# Side-chain swaps in a minibinder against a phage gp6-like head-tail connector protein

This site on the phage gp6-like head-tail connector protein, from the Bacillus subtilis group, asks a binder to satisfy several kinds of chemistry at once. Its helices present an acidic patch, a row of arginines, and a stretch of aliphatic and aromatic side chains.

Target sequence: MAVEDRLRTRLEGVDGVTADDIAAWTAEAEDESGLKEGEDDTALLYMALAVAYETLATRAAQYFVYKDGDEMVDKSRLYNNYMRLALNARRNYRKTLRARRGAGQSHAGRADLR

Starting design, a 64-residue helical minibinder: SHSEKVEIFTIVIKNMTERRLKKLLKEFEEILEEAEDRGSDRSFIELLKEFIKEIKKAIARAKQ

The two are predicted to dock like this:
Amino acid sequence: MAVEDRLRTRLEGVDGVTADDIAAWTAEAEDESGLKEGEDDTALLYMALAVAYETLATRAAQYFVYKDGDEMVDKSRLYNNYMRLALNARRNYRKTLRARRGAGQSHAGRADLR
Amino acid sequence: SHSEKVEIFTIVIKNMTERRLKKLLKEFEEILEEAEDRGSDRSFIELLKEFIKEIKKAIARAKQ
């Protein structure tokens, strides 16, 4: 399953996400990470999720520009939620890259890993 | 709180490339301009200014 398709599945049901968004976010993740599909698809997916959630958080922040009343309450929660998801995705991205690097040391010296 | 939002924002943008940071800067500068033009909530305008400040810091670090 292509990374773009995996991103679409992960974001299924999220309001305001279009097919064009999914394609753009996948491309941005390739640019941001320097990864191509096939090199580390799990890491690429996490970077794509980070890009997506960062964008969704920015859209939530834009919502406050047009607010003319007392409707700000739960929209601030939406921003917070997307930003925390972005943070988690970036943490998982780094963790995946680190695990891949560690996997290259598969000999008897494993007990000396720091 | 705004302090928590700025803290998390700073962590998220810390490892962005310079290209992505510059794109983000333009987006938030446009949001701020529109917010000021419409007279949005004062607290929100100050938060946007804090975000922009942090993006500019991150760009400066990325250039080193």
């Amino acid at each position: 399953m292509a990374v773009e398709d995996r991103l679409r599945t992960r974001l299924e049901g999220v309001d305001g996400v279009t097919a064009d968004d999914i394609a753009a976010w996948t491309a941005e993740a390739e640019d941001e990470s320097g990864l191509k599909e096939g090199e580390d698809d799990t890491a690429l997916l996490y970077m794509a999720l980070a890009v997506a959630y960062e964008t969704l958080a920015t859209r939530a922040a834009q919502y406050f520009v047009y607010k003319d009343g007392d409707e700000m309450v739960d929209k601030s929660r939406l921003y917070n939620n997307y930003m925390r998801l972005a943070l988690n995705a970036r943490r998982n991205y780094r963790k995946t890259l680190r695990a891949r690097r560690g996997a290259g040391q598969s000999h008897a010296g494993r007990a000396d890993l720091r | 709180s705004h302090s928590e939002k700025v803290e998390i924002f700073t962590i998220v943008i810390k490892n962005m490339t310079e290209r992505r940071l510059k794109k983000l800067l333009k987006e938030f500068e446009e949001i701020l301009e529109e917010a000021e033009d419409r007279g949005s909530d004062r607290s929100f305008i100050e938060l946007l200014k804090e975000f922009i400040k942090e993006i500019k810091k991150a760009i400066a670090r990325a250039k080193q």

All structures and effects described here are a model's predictions, and none has been verified by experiment. Each mutant carried one swap in the binder and was compared with the baseline, the best design up to that point.

## 1. Leucine in place of Lys5

All told, the mutant with leucine in place of Lys5 was predicted to bind much more weakly. On the binder's first helix, Lys5 had hydrogen-bonded to the target's Ser76 and rested against Tyr79. The mutant could not be placed reliably on the target, perhaps because leucine offers a nonpolar surface but no hydrogen-bonding tip.

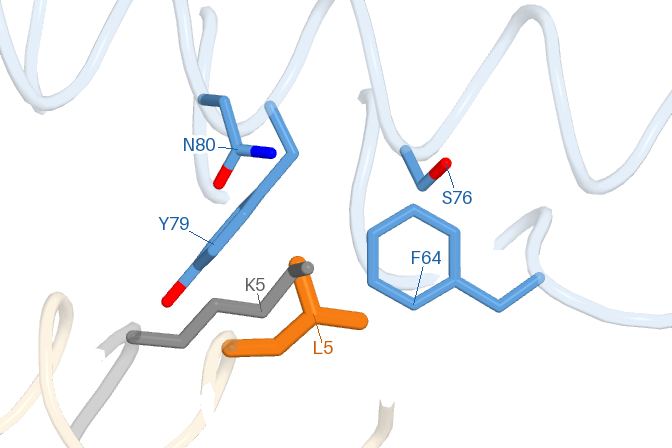
Leucine in place of Lys5 near the target's Ser76, Tyr79 and Asn80, with the old side chain gray, the new one orange and target residues blue. Throughout, dashed lines are the polar contacts of just the one model drawn; the description keeps to bonds found in a majority of the models.

## 2. Lysine in place of Arg19

Relative to the baseline, lysine in place of Arg19 strengthened the predicted interaction. Arg19, early in the second helix, had formed a salt bridge with the target's Asp31. Lysine kept that bridge and also lay against the aspartate, suggesting a closer fit for the slimmer cation. This mutant became the baseline.

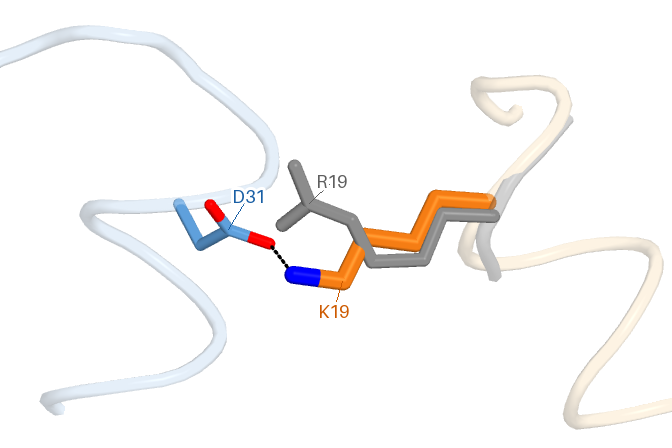
Lysine in place of Arg19, beside the target's Asp31.

## 3. Phenylalanine in place of Ile8

Phenylalanine in place of Ile8 probably made a far worse binder, going by the prediction. Ile8, on the first helix, had sat against the target's Met83 and Arg84. The mutant had no dependable bound arrangement, possibly because a rigid ring needed more room than that spot allowed.

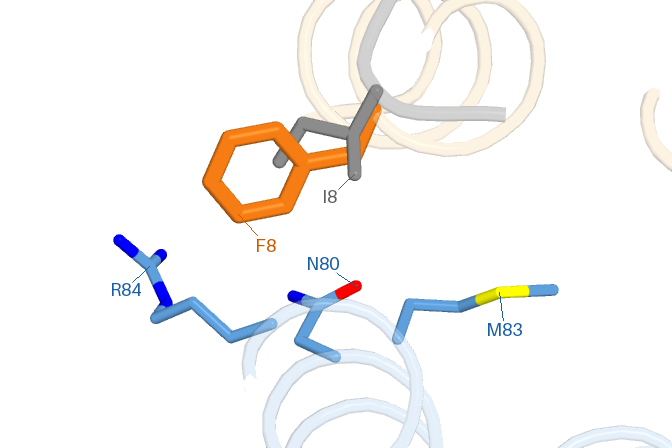
Phenylalanine in place of Ile8, with the target's Asn80, Met83 and Arg84.

## 4. Leucine in place of Arg38

Introduced into this binder, leucine in place of Arg38 was a major setback for predicted binding. Arg38 had leaned on the target's Val65 and Tyr66 from the end of the second helix. Leucine would seem to suit such neighbors, yet the model found no convincing complex. The old contacts did not explain this.

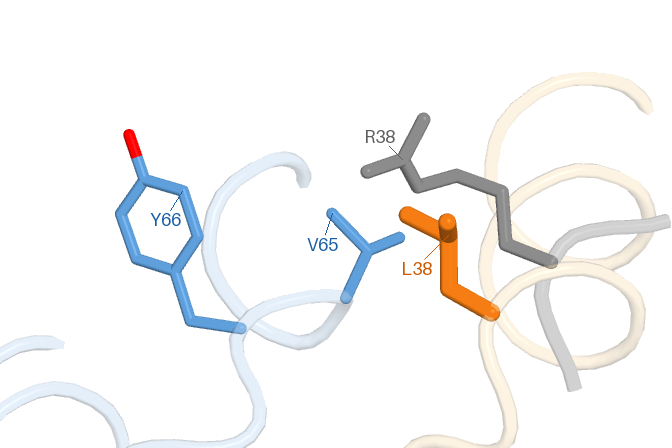
Leucine in place of Arg38, with the target's Val65 and Tyr66.

## 5. Glutamine in place of Asp41

Overall, the mutant with glutamine in place of Asp41 was expected to bind far more weakly. Asp41, in the loop between the second and third helices, had only grazed the target's Lys67, whereas glutamine reached Met72. Gaining a contact was evidently not enough, and the cause of the loss was unclear.

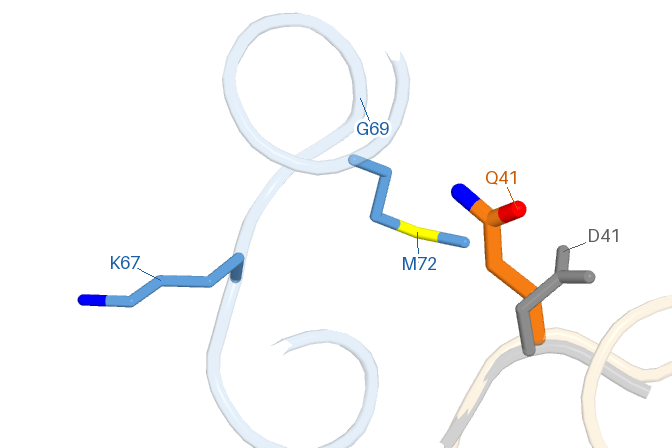
Glutamine in place of Asp41, with the target's Lys67, Gly69 and Met72.

## 6. Lysine in place of Thr17

Against the baseline, lysine in place of Thr17 left the modelled interaction about as strong as before. In the loop after the first helix, Thr17 had touched the target's Glu32 and hydrogen-bonded to it through both backbone and side chain. Lysine kept the packing and the backbone bond, and bonded to the main chain of Glu32, but formed no salt bridge. The exchange appeared even, and threonine stayed.

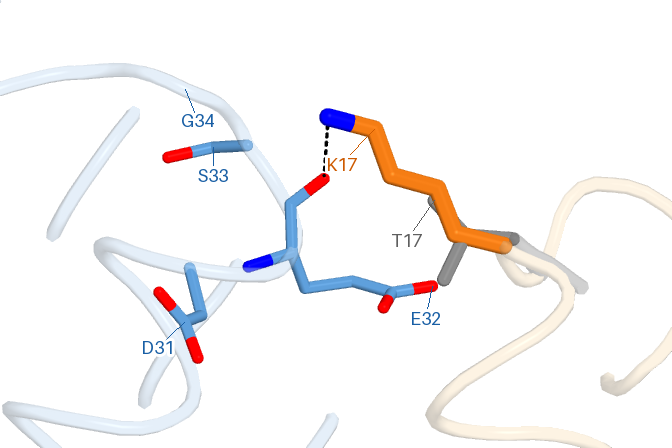
Lysine in place of Thr17, with the target's Asp31, Glu32, Ser33 and Gly34.

## 7. Methionine in place of Asp41

Methionine in place of Asp41 gave what was predicted to be a much poorer binder. Like glutamine, it traded a glancing contact with the target's Lys67 for packing against Met72. Pairing two methionines looked chemically reasonable, so the contacts again left the result unexplained.

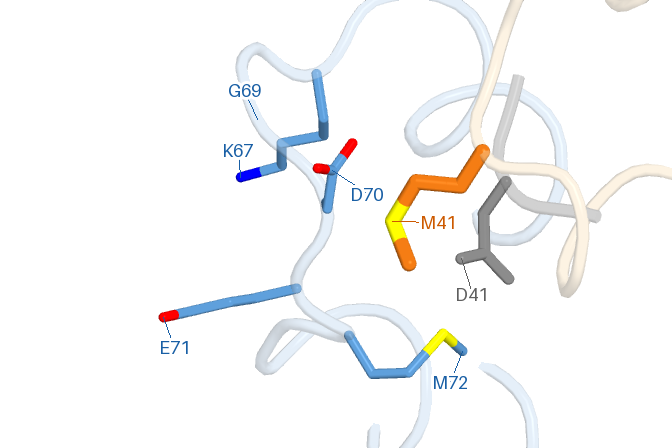
Methionine in place of Asp41, with the target's Lys67, Asp70, Glu71 and Met72.

## 8. Lysine in place of Val12

In this binder, lysine in place of Val12 set predicted binding back severely. Val12, on the first helix, had nestled among the target's Glu54, Met83 and Leu87. Although lysine might in principle pair with Glu54, no reliable complex emerged. Its long, charged side chain was probably hard to fit into this partly hydrophobic space.

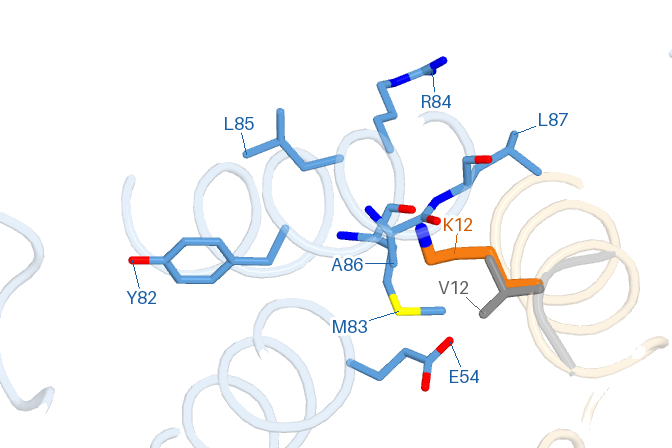
Lysine in place of Val12, laid onto the earlier design's pose, with the target's Glu54, Met83, Ala86 and Leu87.

## 9. Phenylalanine in place of Val12

All told, phenylalanine in place of Val12 greatly weakened computed binding. It preserved the hydrophobic character that valine had presented to the target's Met83 and Leu87, yet the binder's placement again became uncertain. Together with the lysine mutant, this pointed to size as the likely constraint.

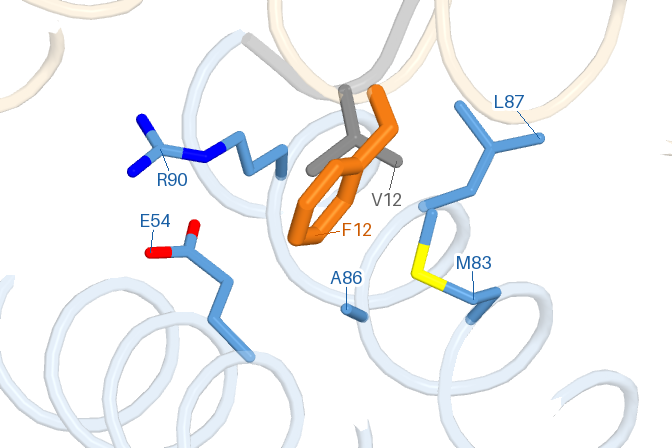
Phenylalanine in place of Val12, with the target's Glu54, Met83, Ala86, Leu87 and Arg90.

## 10. Tyrosine in place of Lys19

Compared with the baseline, tyrosine in place of Lys19 made the predicted interaction far weaker. Lys19 had lain against the target's Asp31 and formed a salt bridge with it, which a neutral ring cannot do. The mutant's position on the target was poorly defined. Since arginine had also made the bridge, a positive charge seemed important here.

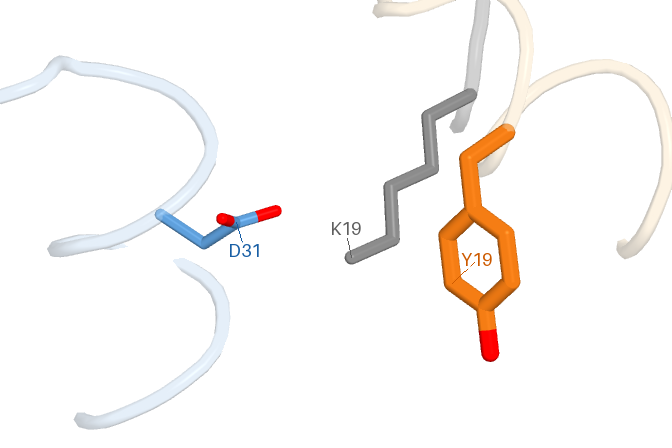
Tyrosine in place of Lys19, beside the target's Asp31.

## 11. Glutamate in place of Ile11

Glutamate in place of Ile11 probably made a better binder, according to the model. Ile11, on the first helix, had touched the target's Leu87, and glutamate kept that contact. Its negative charge may have suited a target helix bearing Arg84, Arg90 and Arg94, but no new salt bridge appeared to support this. The swap joined Lys19 in the baseline.

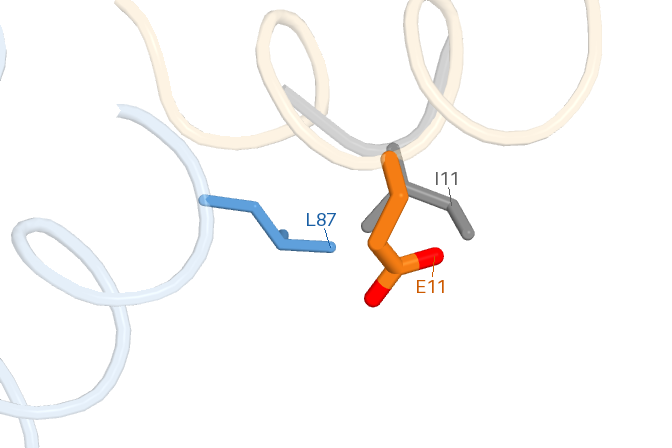
Glutamate in place of Ile11, beside the target's Leu87.

## 12. Phenylalanine in place of Met16

Once introduced, phenylalanine in place of Met16 was a large setback for expected binding. From the loop after the first helix, Met16 had contacted the target's Glu54 and Arg90. The mutant did not settle into a trustworthy pose. Flexible methionine may have fitted between those residues in a way that a broad ring could not.

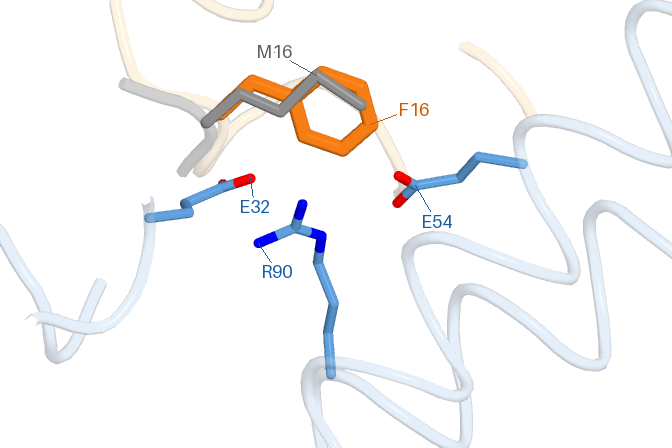
Phenylalanine in place of Met16, with the target's Glu32, Glu54 and Arg90.

## 13. Alanine in place of Arg38

On balance, the mutant with alanine in place of Arg38 was predicted to bind about as well as the baseline. Alanine gave up arginine's contact with the target's Val65 but still touched Tyr66. Arginine's charge and length therefore seemed dispensable, suggesting that the earlier loss arose from something particular to leucine, perhaps its branched shape. Arg38 was retained.

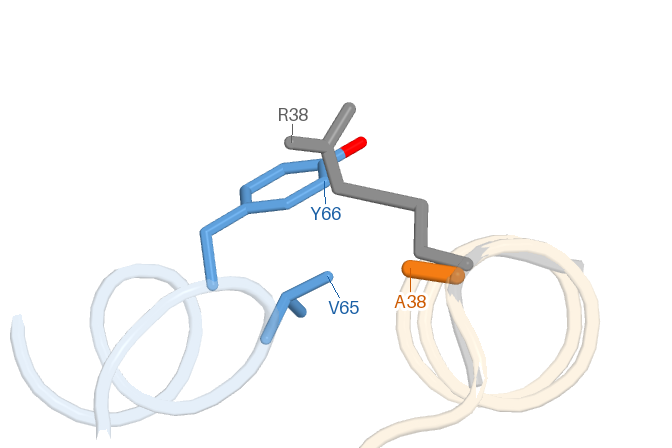
Alanine in place of Arg38, with the target's Val65 and Tyr66.

## 14. Arginine in place of Asp41

Relative to the baseline, arginine in place of Asp41 made the computed interaction neither stronger nor weaker. Asp41 had no consistent target contact in this baseline, while arginine reached Met72, as glutamine and methionine had. That shared contact could not account for their different outcomes. Both tolerated residues were charged, though with opposite signs, which may matter in this loop. Aspartate stayed.

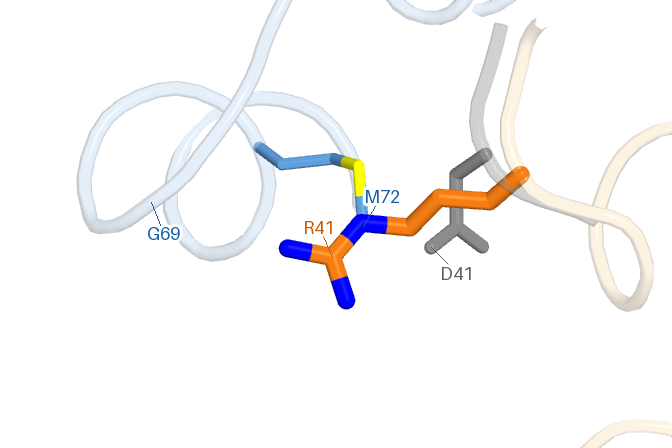
Arginine in place of Asp41, with the target's Gly69 and Met72.

## 15. Alanine in place of Arg20

Alanine in place of Arg20 yielded a far worse predicted binder. From the second helix, Arg20 had formed salt bridges with the target's Glu28 and Glu54 and packed against Glu32 and Val51. Alanine merely brushed Glu32. Those lost interactions apparently outweighed any relief from removing a positive charge near the target's Arg90.

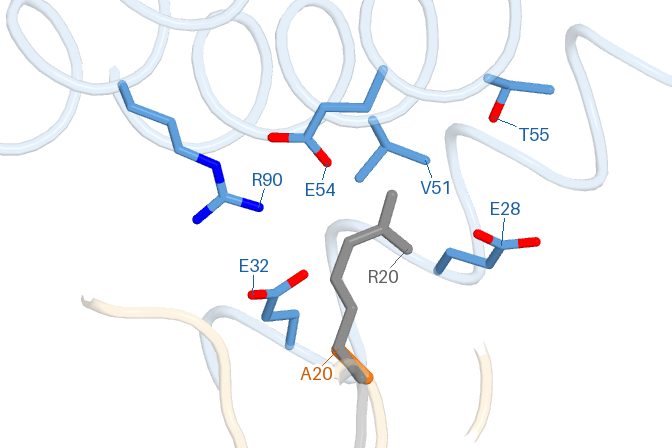
Alanine in place of Arg20, with the target's Glu28, Glu32, Val51, Glu54 and Arg90.

## 16. Leucine in place of Val12

Introduced into the baseline, leucine in place of Val12 was a setback for modelled binding, though a smaller one than lysine or phenylalanine. Leucine kept valine's contacts with the target's Glu54, Met83, Ala86 and Leu87, but the binder's Met16 lost touch with Arg90. Even one extra carbon may have been enough to disturb the neighboring packing.

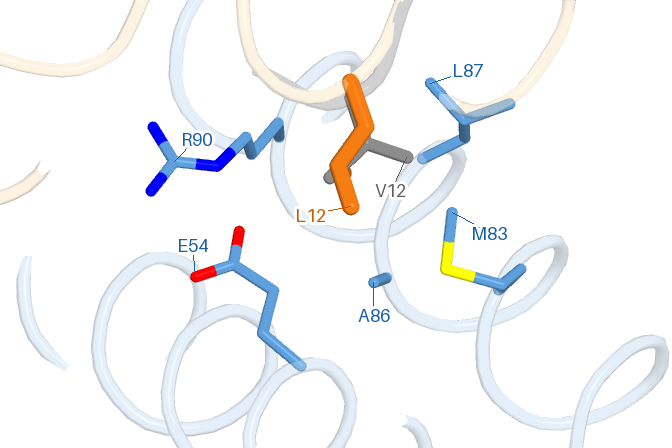
Leucine in place of Val12, with the target's Glu54, Met83, Ala86, Leu87 and Arg90.

## 17. Tyrosine in place of Asn15

All told, the mutant with tyrosine in place of Asn15 was predicted to bind much as the baseline did. Asn15, just past the first helix, had only skimmed the target's Glu32, Arg90 and Arg94. Tyrosine lay against Arg94, and the backbone of the binder's Val12 gained a hydrogen bond to Arg90. These additions brought no evident benefit, and the swap was not kept.

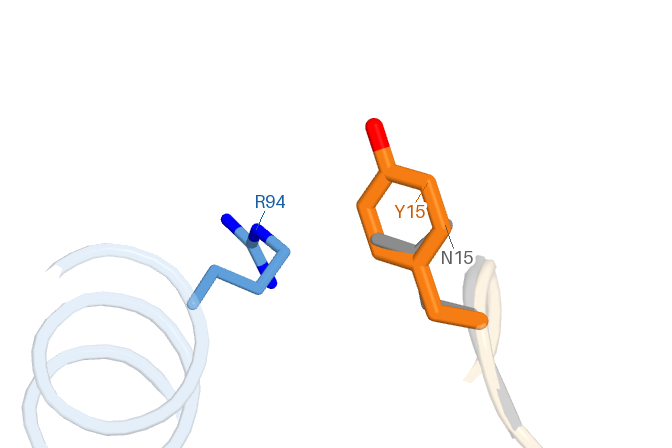
Tyrosine in place of Asn15, beside the target's Arg94.

## The resulting design

The best design carried lysine in place of Arg19 and glutamate in place of Ile11. Its interface was modelled with confidence, and it was predicted to bind far better than the starting design.

Final sequence: SHSEKVEIFTEVIKNMTEKRLKKLLKEFEEILEEAEDRGSDRSFIELLKEFIKEIKKAIARAKQ

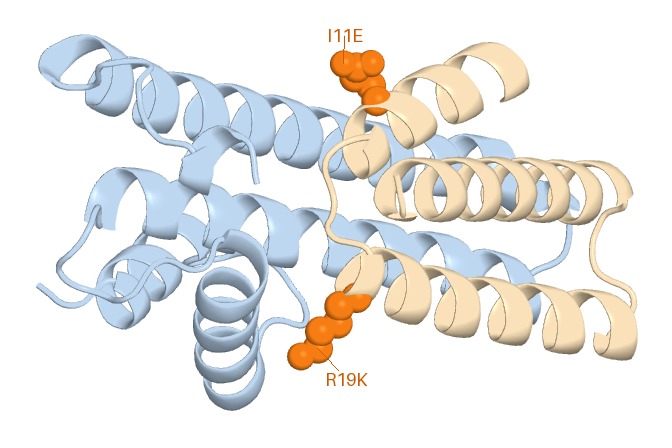
The whole final complex, with the target pale blue, the binder pale orange and the side chains that differ from the start as orange spheres.

## What this target wants from a binder

The predictions favored positive side chains facing the target's acidic patch: the binder's Arg20 bridging Glu28 and Glu54, and lysine ahead of arginine at position 19, opposite Asp31. Along the first helix and the following loop, they favored hydrogen-bonding Lys5, aliphatic Ile8, small Val12 and flexible Met16. At position 11, beside the target's Leu87, glutamate was preferred to isoleucine.

The binder's Phe9, Phe28, Ile31, Phe44 and Phe51 supplied further nonpolar packing, and Lys23, Glu34 and Ser40 added polar bonds, but none of these was varied. Positions 15, 17, 38 and 41 each accepted an alternative without a clear gain.

The predictions argued against aromatic rings at positions 8, 12, 16 and 19, enlarging Val12, and shortening Arg20. They also disfavored leucine at 5 or 38 and glutamine or methionine at 41. An added contact was not in itself a sign of better predicted binding.